Designing a minibinder against a tetratricopeptide repeat protein

A tyrosine stands out on the helical binding site of this target, a tetratricopeptide repeat protein from Intrasporangiaceae, offering both a ring to lean on and a hydroxyl for hydrogen bonding. The site also holds nonpolar side chains, several glycines and scattered charges.

Target sequence: MVEWDEILEAVGEAQTAAHDITRDQLMALWQRTDHPAQRCVLAHFLADAQDSVDSEVEWDEAAWRAFGEVRDADLEPIGVPAAAGFAPSLHLNLGDGYARLGRVEDARRELALAREAVAALADDGYGAMILRGLDGLEARLDGGSVGQCPDLTT

Starting minibinder, 89 residues: EIFFFIRNFEFFKYLLKEGDPEGLKDFIKYLKEKYPDDKYQEEFDEIEDILDENEDPDKLSEEVEEELYDLMSILFERMFKDYLEENNQ

Structure prediction before any mutation:
């Protein structure tokens, strides 16, 4: 059984570590735990340590899959009051990754799901930053090269 | 609490990558309110001063982005170490 303190210490150190060191450390923990909430957190930060968008998205998808099994009680040890509070940021990350891959329809789906989940965000500076991120993703999708047409449909 | 603290530094890095000076100014203001301990305020103030001095309407220069990242990384490591010492041995 992996303790939450061990995970949180490793994730904290990873924030300023080289990506390859982060991947090694967090992967070791990932392989030692079956706990859905721990896997969700580890996968999220593993995604941040990837050097390609494809692998980043694969880890964000793993975080979302693990989240599907997370219950509110699973997050109590790290002070998260409800699992629903994770959903907007998980959808934002997937939406961002899909947009960077040119998967516009998938990115718009994730944006819509994030918007549906924002009621779980606290009314504070952290929640405001998530909302700012969602607005930025939306602007990119609305104004970007979405489904670029080779026929120049000006 | 340490999980939200880690998430806050994660979002700083996200905003820095986006090159959004106004978003960074807003977020630093939030962090100063969230972490009001006097021992962090000089570093927060230095970061704010750099952001205030950059009036480029396009975005932060690569040099300024690197400076902000370095300063915030040092501050984060100090705050993280302080948190671990207060909550362990």
């Amino acid at each position: 059984m992996v303790e939450w303190d061990e995970i949180l210490e490793a994730v904290g150190e990873a924030q300023t570590a080289a990506h390859d060191i982060t991947r090694d450390q967090l992967m070791a923990l990932w392989q030692r735990t079956d706990h859905p909430a721990q896997r969700c957190v580890l996968a999220h930060f593993l995604a941040d340590a990837q050097d390609s968008v494809d692998s980043e998205v694969e880890w964000d998808e793993a975080a979302w899959r693990a989240f599907g099994e997370v219950r509110d009680a699973d997050l109590e040890p790290i002070g998260v009051p409800a699992a629903a509070g994770f959903a907007p940021s998980l959808h934002l990350n997937l939406g961002d990754g899909y947009a960077r891959l040119g998967r516009v329809e998938d990115a718009r789906r994730e944006l819509a799901l994030a918007r549906e989940a924002v009621a779980a965000l606290a009314d504070d500076g952290y929640g405001a930053m998530i909302l700012r991120g969602l607005d930025g993703l939306e602007a990119r999708l609305d104004g970007g090269s979405v489904g670029q047409c080779p026929d120049l449909t000006t | 609490e340490i999980f939200f603290f880690i998430r806050n530094f994660e979002f700083f890095k996200y905003l820095l990558k986006e090159g959004d000076p106004e978003g960074l100014k807003d977020f630093i203001k939030y962090l100063k309110e969230k972490y009001p301990d006097d021992k962090y305020q000089e570093e927060f103030d230095e970061i704010e001063d750099i952001l205030d001095e950059n009036e480029d309407p396009d975005k932060l220069s690569e040099e300024v982005e690197e400076e902000l990242y370095d300063l915030m990384s040092i501050l984060f490591e100090r705050m993280f170490k302080d948190y671990l010492e207060e909550n362990n041995q």

All structures here are predicted, and every change in binding is a computed estimate rather than a measurement.

What happens with methionine in place of Arg7 and lysine in place of Glu77? In the binder's first helix, Arg7 hydrogen bonds to target Ser89 and Tyr126, while Glu77, in the fourth, bonds to target Thr16.

Result: Predicted binding is essentially unchanged, so the starting design stays. The hydrogen bonds go, but Met7 meets target Phe45 and Lys77 still touches Thr16. The replacements may each be neutral or may cancel out.

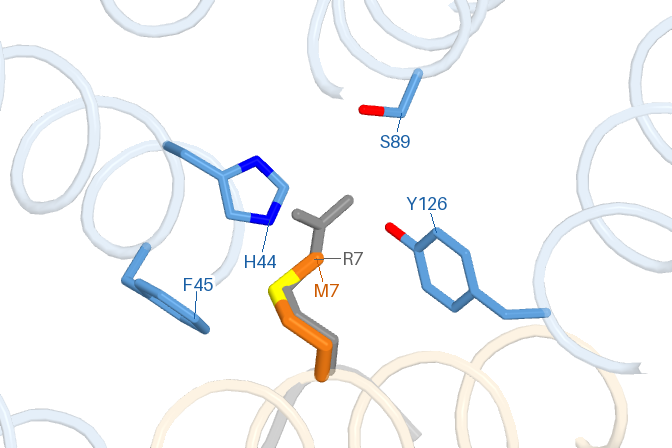
Methionine in place of Arg7, with the old side chain gray, the new one orange, and target His44, Phe45, Ser89 and Tyr126 blue. These views use one predicted model apiece and draw its polar contacts as dashes; some don't hold up in repeat predictions, and the text doesn't count them.

How does the binder fare with methionine in place of Glu10 and alanine in place of Leu84? Glu10, in the first helix, hydrogen bonds to target His44 and lies against Phase45's ring, near the like charge of Asp48. Leu84, in the fourth, touches target Glu9.

Result: Predicted binding is reduced. The binder shifts, Met10 touches His44 without the hydrogen bond, and Ala84 makes no lasting contact. Losing a polar anchor may outweigh any relief from charge repulsion.

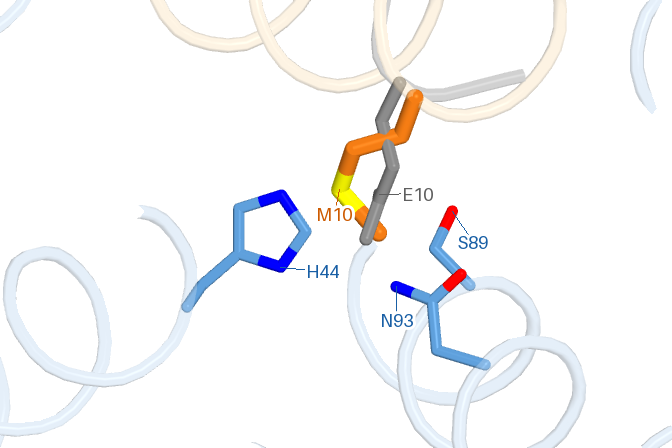
Methionine in place of Glu10 near target His44, Ser89 and Asn93, with the old binder overlaid on the new pose.

What about histidine in place of Phe27 and glutamine in place of Tyr30? These second-helix rings rest on target Met129 and Gly125, respectively.

Result: The pair is predicted to be deleterious. Neither new residue keeps a steady contact, suggesting that smaller, more polar side chains cover this patch poorly.

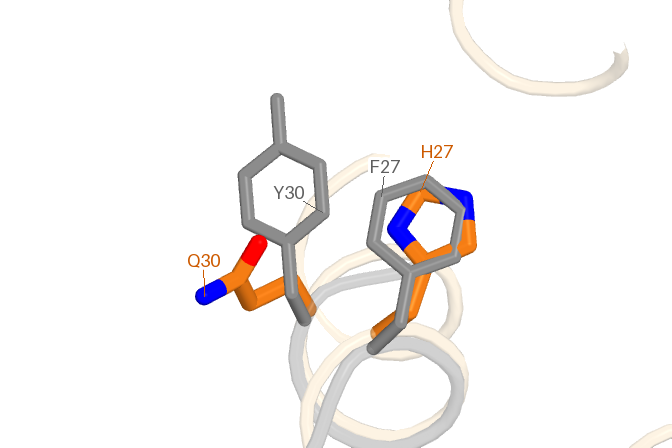
Histidine in place of Phe27 and glutamine in place of Tyr30, with the old binder overlaid on the new pose.

What follows from threonine in place of Asp20 and alanine in place of Phe27? Asp20, in a binder loop, forms a salt bridge with target Arg132, and Phe27 touches target Met129.

Result: This round is predicted to be neutral and is not kept. The salt bridge disappears, but Ala27 still reaches Met129, binder Tyr30 joins it, and binder Phe11 meets target Leu92. Neighbors apparently can compensate for the missing ring.

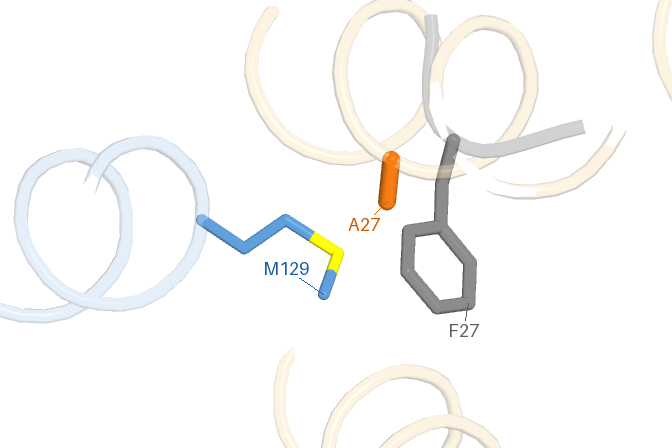
Alanine in place of Phe27, beside target Met129.

What does tryptophan in place of Leu84 do? The leucine lies against target Glu9.

Result: Predicted binding is reduced. The tryptophan settles on target Asp5 instead, perhaps because its bulky ring fits poorly where the leucine sits.

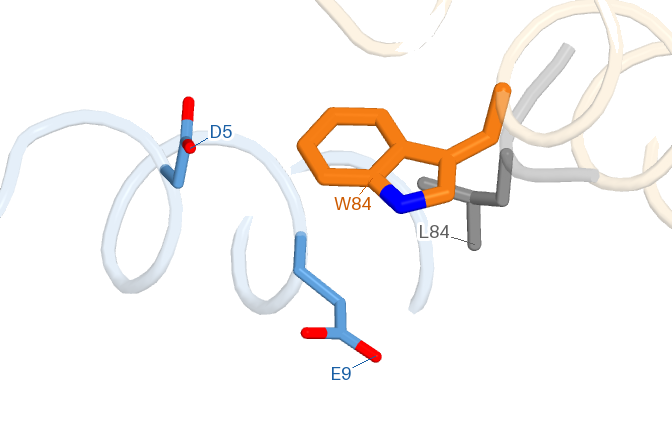
Tryptophan in place of Leu84, with target Asp5 and Glu9.

How about threonine in place of Phe3 and tyrosine in place of Phe80? In the first helix, Phe3 nestles among target Leu8, Val41, Ile78, Val80 and Phe86. In the fourth, Phe80 covers target Glu9, Gly12 and Glu13.

Result: Predicted binding is greatly reduced. The binder cannot be placed reliably, so its new contacts are unknown. A small polar residue probably cannot fill the nonpolar pocket, although the added hydroxyl at position 80 may also contribute.

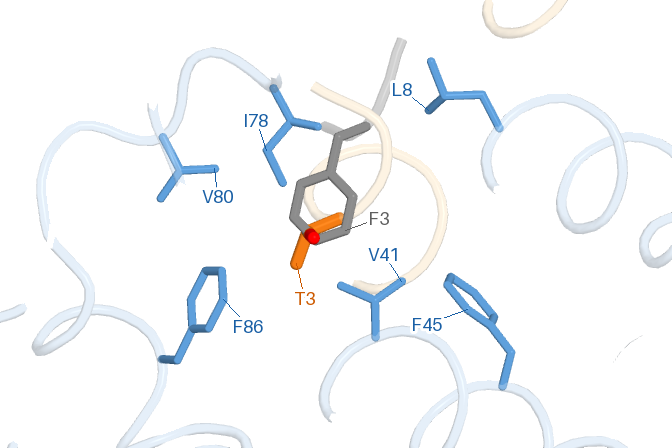
Threonine in place of Phe3, with target Leu8, Val41, Phe45, Ile78, Val80 and Phe86.

What comes of valine in place of Ile2 and phenylalanine in place of Asn8? Both sit in the first helix, where Ile2 contacts target Leu8 and Asn8 only grazes target Tyr126.

Result: Together they are predicted to be deleterious. Phe8 leans on Tyr126, but Val2 hardly reaches the target's Leu8. The lost packing may matter more than the gain, or the new ring may itself be unhelpful.

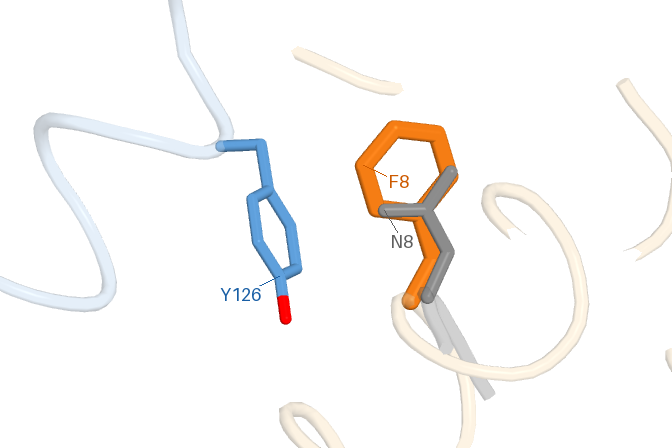
Phenylalanine in place of Asn8, beside target Tyr126.

What happens with leucine in place of Phe11 and valine in place of Leu84? Phe11, in the first helix, just brushes target Tyr126 and Ile130, and Leu84 touches target Glu9.

Result: Predicted binding is improved, and both replacements enter the best design so far. Leu11 fits against target Tyr126 and Met129, while Val84 has no lasting contact. Binder Leu15 also reaches Met129, and binder Tyr30 hydrogen bonds to target Asp124. Leucine plausibly fits this surface better than a rigid ring, though neither replacement is tested alone.

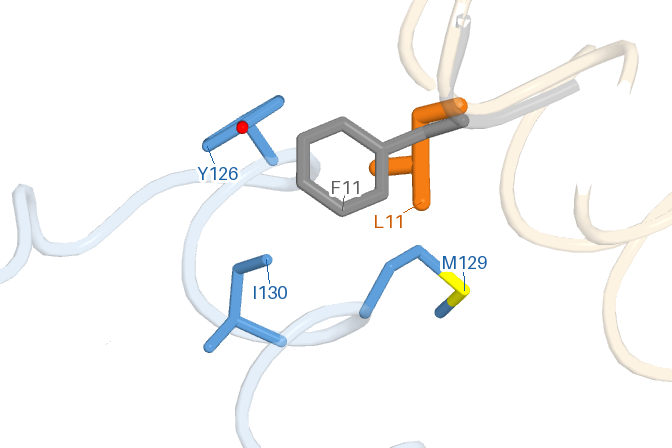
Leucine in place of Phe11, with target Tyr126, Met129 and Ile130.

What does methionine in place of Arg7 do by itself in this design? The arginine still hydrogen bonds to target Ser89 and Tyr126.

Result: The replacement is predicted to be beneficial and is carried forward. Met7 lies among target Phe45, Phe86 and Tyr126, and binder Leu11 gains target Ile130, although binder Tyr30 leaves Asp124. A flexible, uncharged chain probably suits these aromatic rings better than a partly buried charge. In the first round, Lys77 or the different surroundings may have masked the benefit.

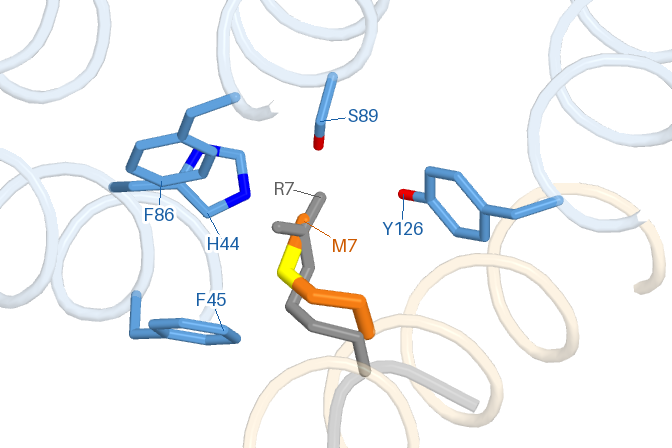
Methionine in place of Arg7, with target His44, Phe45, Phe86, Ser89 and Tyr126.

How do isoleucine in place of Tyr14 and methionine in place of Glu77 fare? Tyr14, in the first helix, spans target Leu92, Asp96 and Gly133 and hydrogen bonds to Arg140. Glu77 bonds to target Thr16.

Result: Predicted binding is reduced. Ile14 retains only Leu92, Met77 touches Thr16 without a hydrogen bond, and binder Glu18 loses its salt bridge to Arg140. Both the shorter reach and the lost polar contacts could be responsible.

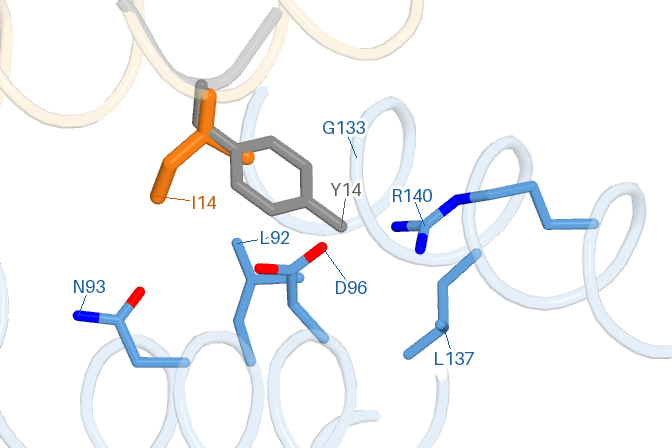
Isoleucine in place of Tyr14, with target residues including Leu92, Asp96, Gly133 and Arg140.

What about glutamine in place of Phe3 and leucine in place of Met7? Phe3 occupies its nonpolar pocket, and Met7 contacts target Phe45, Phe86 and Tyr126.

Result: The combination is predicted to be strongly deleterious. Gln3 keeps only target Val80, Leu7 keeps only Tyr126, and binder Ile6 leaves target Val11 and Gly12. Emptying the pocket is again a likely cause, but branching at position 7 may add to it.

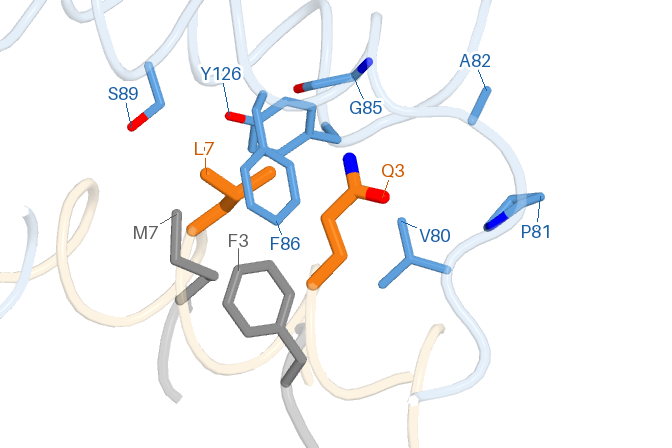
Glutamine in place of Phe3 and leucine in place of Met7, with target residues including Val80, Phe86 and Tyr126.

What is the effect of glutamine in place of Glu18? This first-helix glutamate touches target Gly136 and forms a salt bridge with Arg140, while lying near the negative Asp96.

Result: Predicted binding is about unchanged, and the best design so far stands. Gln18 hydrogen bonds to the backbone of target Gly133, while binder Tyr14 loses its bond to Arg140. Removing the charge ends both an attraction and a repulsion, which may roughly balance.

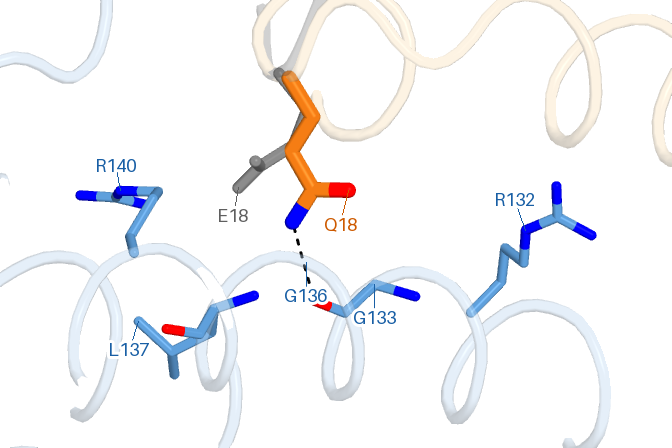
Glutamine in place of Glu18, with target Arg132, Gly133, Gly136, Leu137 and Arg140.

What follows from methionine in place of Phe4 and arginine in place of Glu10? Phe4, in the first helix, rests on target Val80. Glu10 bonds to target His44 and touches Phe45 and Asp48.

Result: Predicted binding is sharply reduced. Arg10 forms salt bridges with target Asp48, Glu56 and Asp60, and Met4 moves to target Tyr126. However, the binder shifts, taking Phe3 off target Leu8 and Ile6 off target Val11 and Gly12. The new charge pairs seem unable to repay the lost packing.

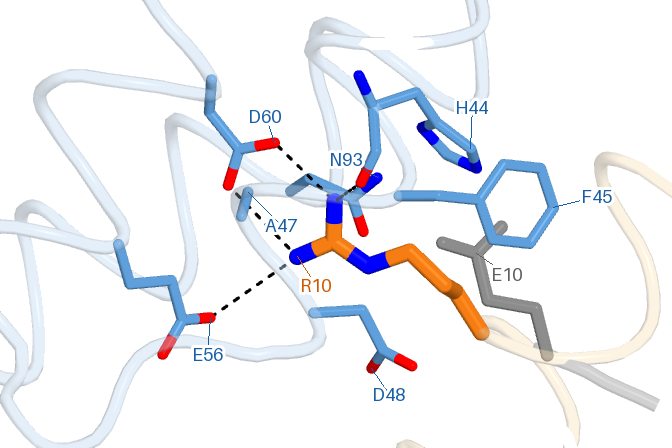
Arginine in place of Glu10, with target residues including His44, Asp48, Glu56 and Asp60.

How does the design respond to lysine in place of Leu15 and glutamine in place of Tyr69? Leu15, in the first helix, lies against target Met129 and Arg132. Tyr69, in the fourth, skims target Gln15 and Thr16.

Result: This round is predicted to be highly deleterious. Neither new residue holds a contact, and the binder moves, displacing its Ile6. Lysine may be unwelcome beside a nonpolar methionine and a positive arginine, though its effect is not isolated.

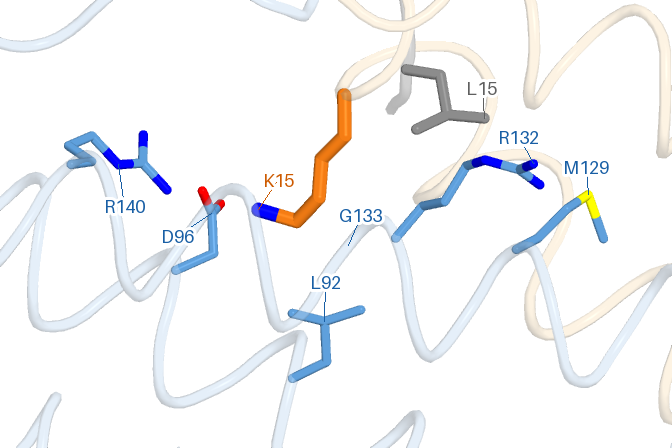
Lysine in place of Leu15, with target residues including Met129, Arg132 and Gly133.

What happens with proline in place of Glu18 and tryptophan in place of Asp26? Glu18 pairs with target Arg140, and Asp26, in the second helix, with target Arg132.

Result: Predicted binding is much reduced. Trp26 covers target Gly125, Ala128 and Met129, but Pro18 makes no steady contact, both salt bridges go, and the binder slips, again displacing Ile6. Proline may disturb the helix, or tryptophan's bulk may force the shift.

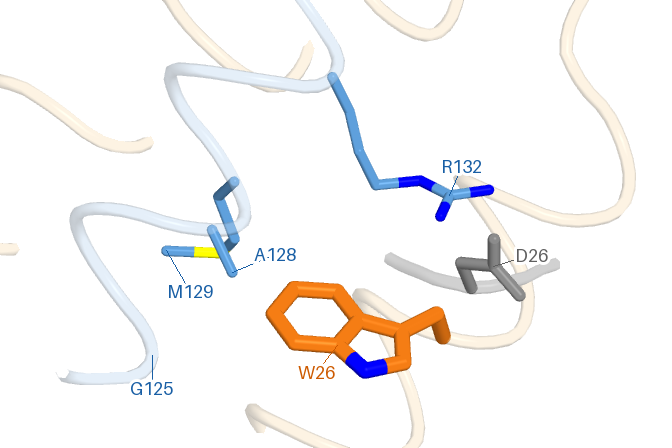
Tryptophan in place of Asp26, with target Gly125, Ala128, Met129 and Arg132.

What comes of aspartate in place of Asn8 and glutamine in place of Glu18? Asn8 grazes target Tyr126, and Glu18 sits by target Asp96, Gly136 and Arg140.

Result: Predicted binding is improved, and both are kept. Gln18 again bonds to the backbone of target Gly133, binder Glu10 gains a hydrogen bond to target Asn93, and binder Phe4 reaches target Gly79. Since Gln18 alone is neutral, Asp8 appears to make the difference, by itself or in combination. Its slight contact with Tyr126 does not explain why.

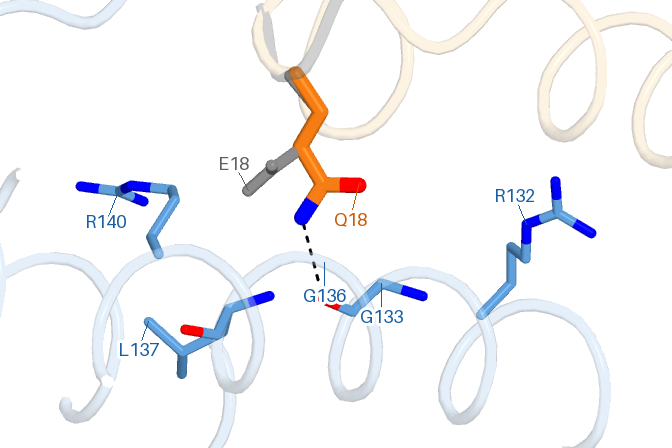
Glutamine in place of Glu18, shown with target Arg132, Gly133, Gly136, Leu137 and Arg140.

The best design overall carries Met7, Asp8, Leu11, Gln18 and Val84. Its predicted binding is greatly improved over the start, and its interface is modelled with confidence.

Final sequence: EIFFFIMDFELFKYLLKQGDPEGLKDFIKYLKEKYPDDKYQEEFDEIEDILDENEDPDKLSEEVEEELYDLMSILFERMFKDYVEENNQ

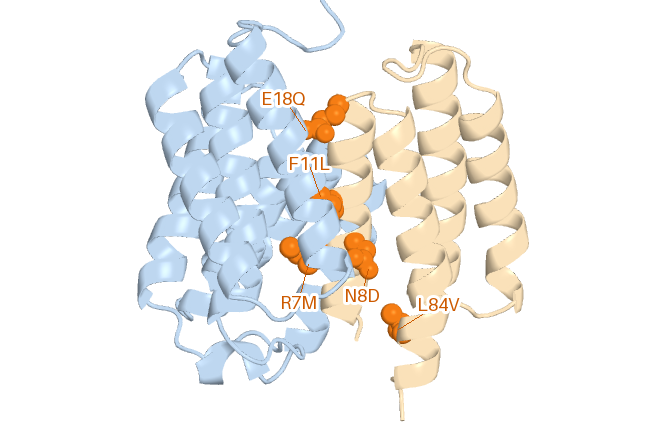
The final complex, with the target pale blue, the binder pale orange, and side chains that differ from the start as orange spheres.

What, then, does this target want? The predictions favor a first helix with a nonpolar face: phenylalanine at binder position 3 for the pocket, isoleucine at 6 against target Val11 and Gly12, methionine at 7 among the aromatic rings, and leucines at 11 and 15 along the helix bearing target Tyr126 and Arg132. Beside these, they favor glutamate at 10 for hydrogen bonding and tyrosine at 14 for reach, with glutamine at 18 when aspartate is at 8. Support comes from binder Asp26 at target Arg132, Tyr30 at target Met129, Phe76 and Phe80 over target Gly12, and Glu77 at target Thr16.

The predictions disfavor tryptophan at binder position 84. On the less certain evidence of paired replacements, they also disfavor polar residues at 3, positive charges at 10 or 15, and proline at 18 together with bulk at 26. New contacts bring no predicted gain when they come with the first helix pulled from its seat.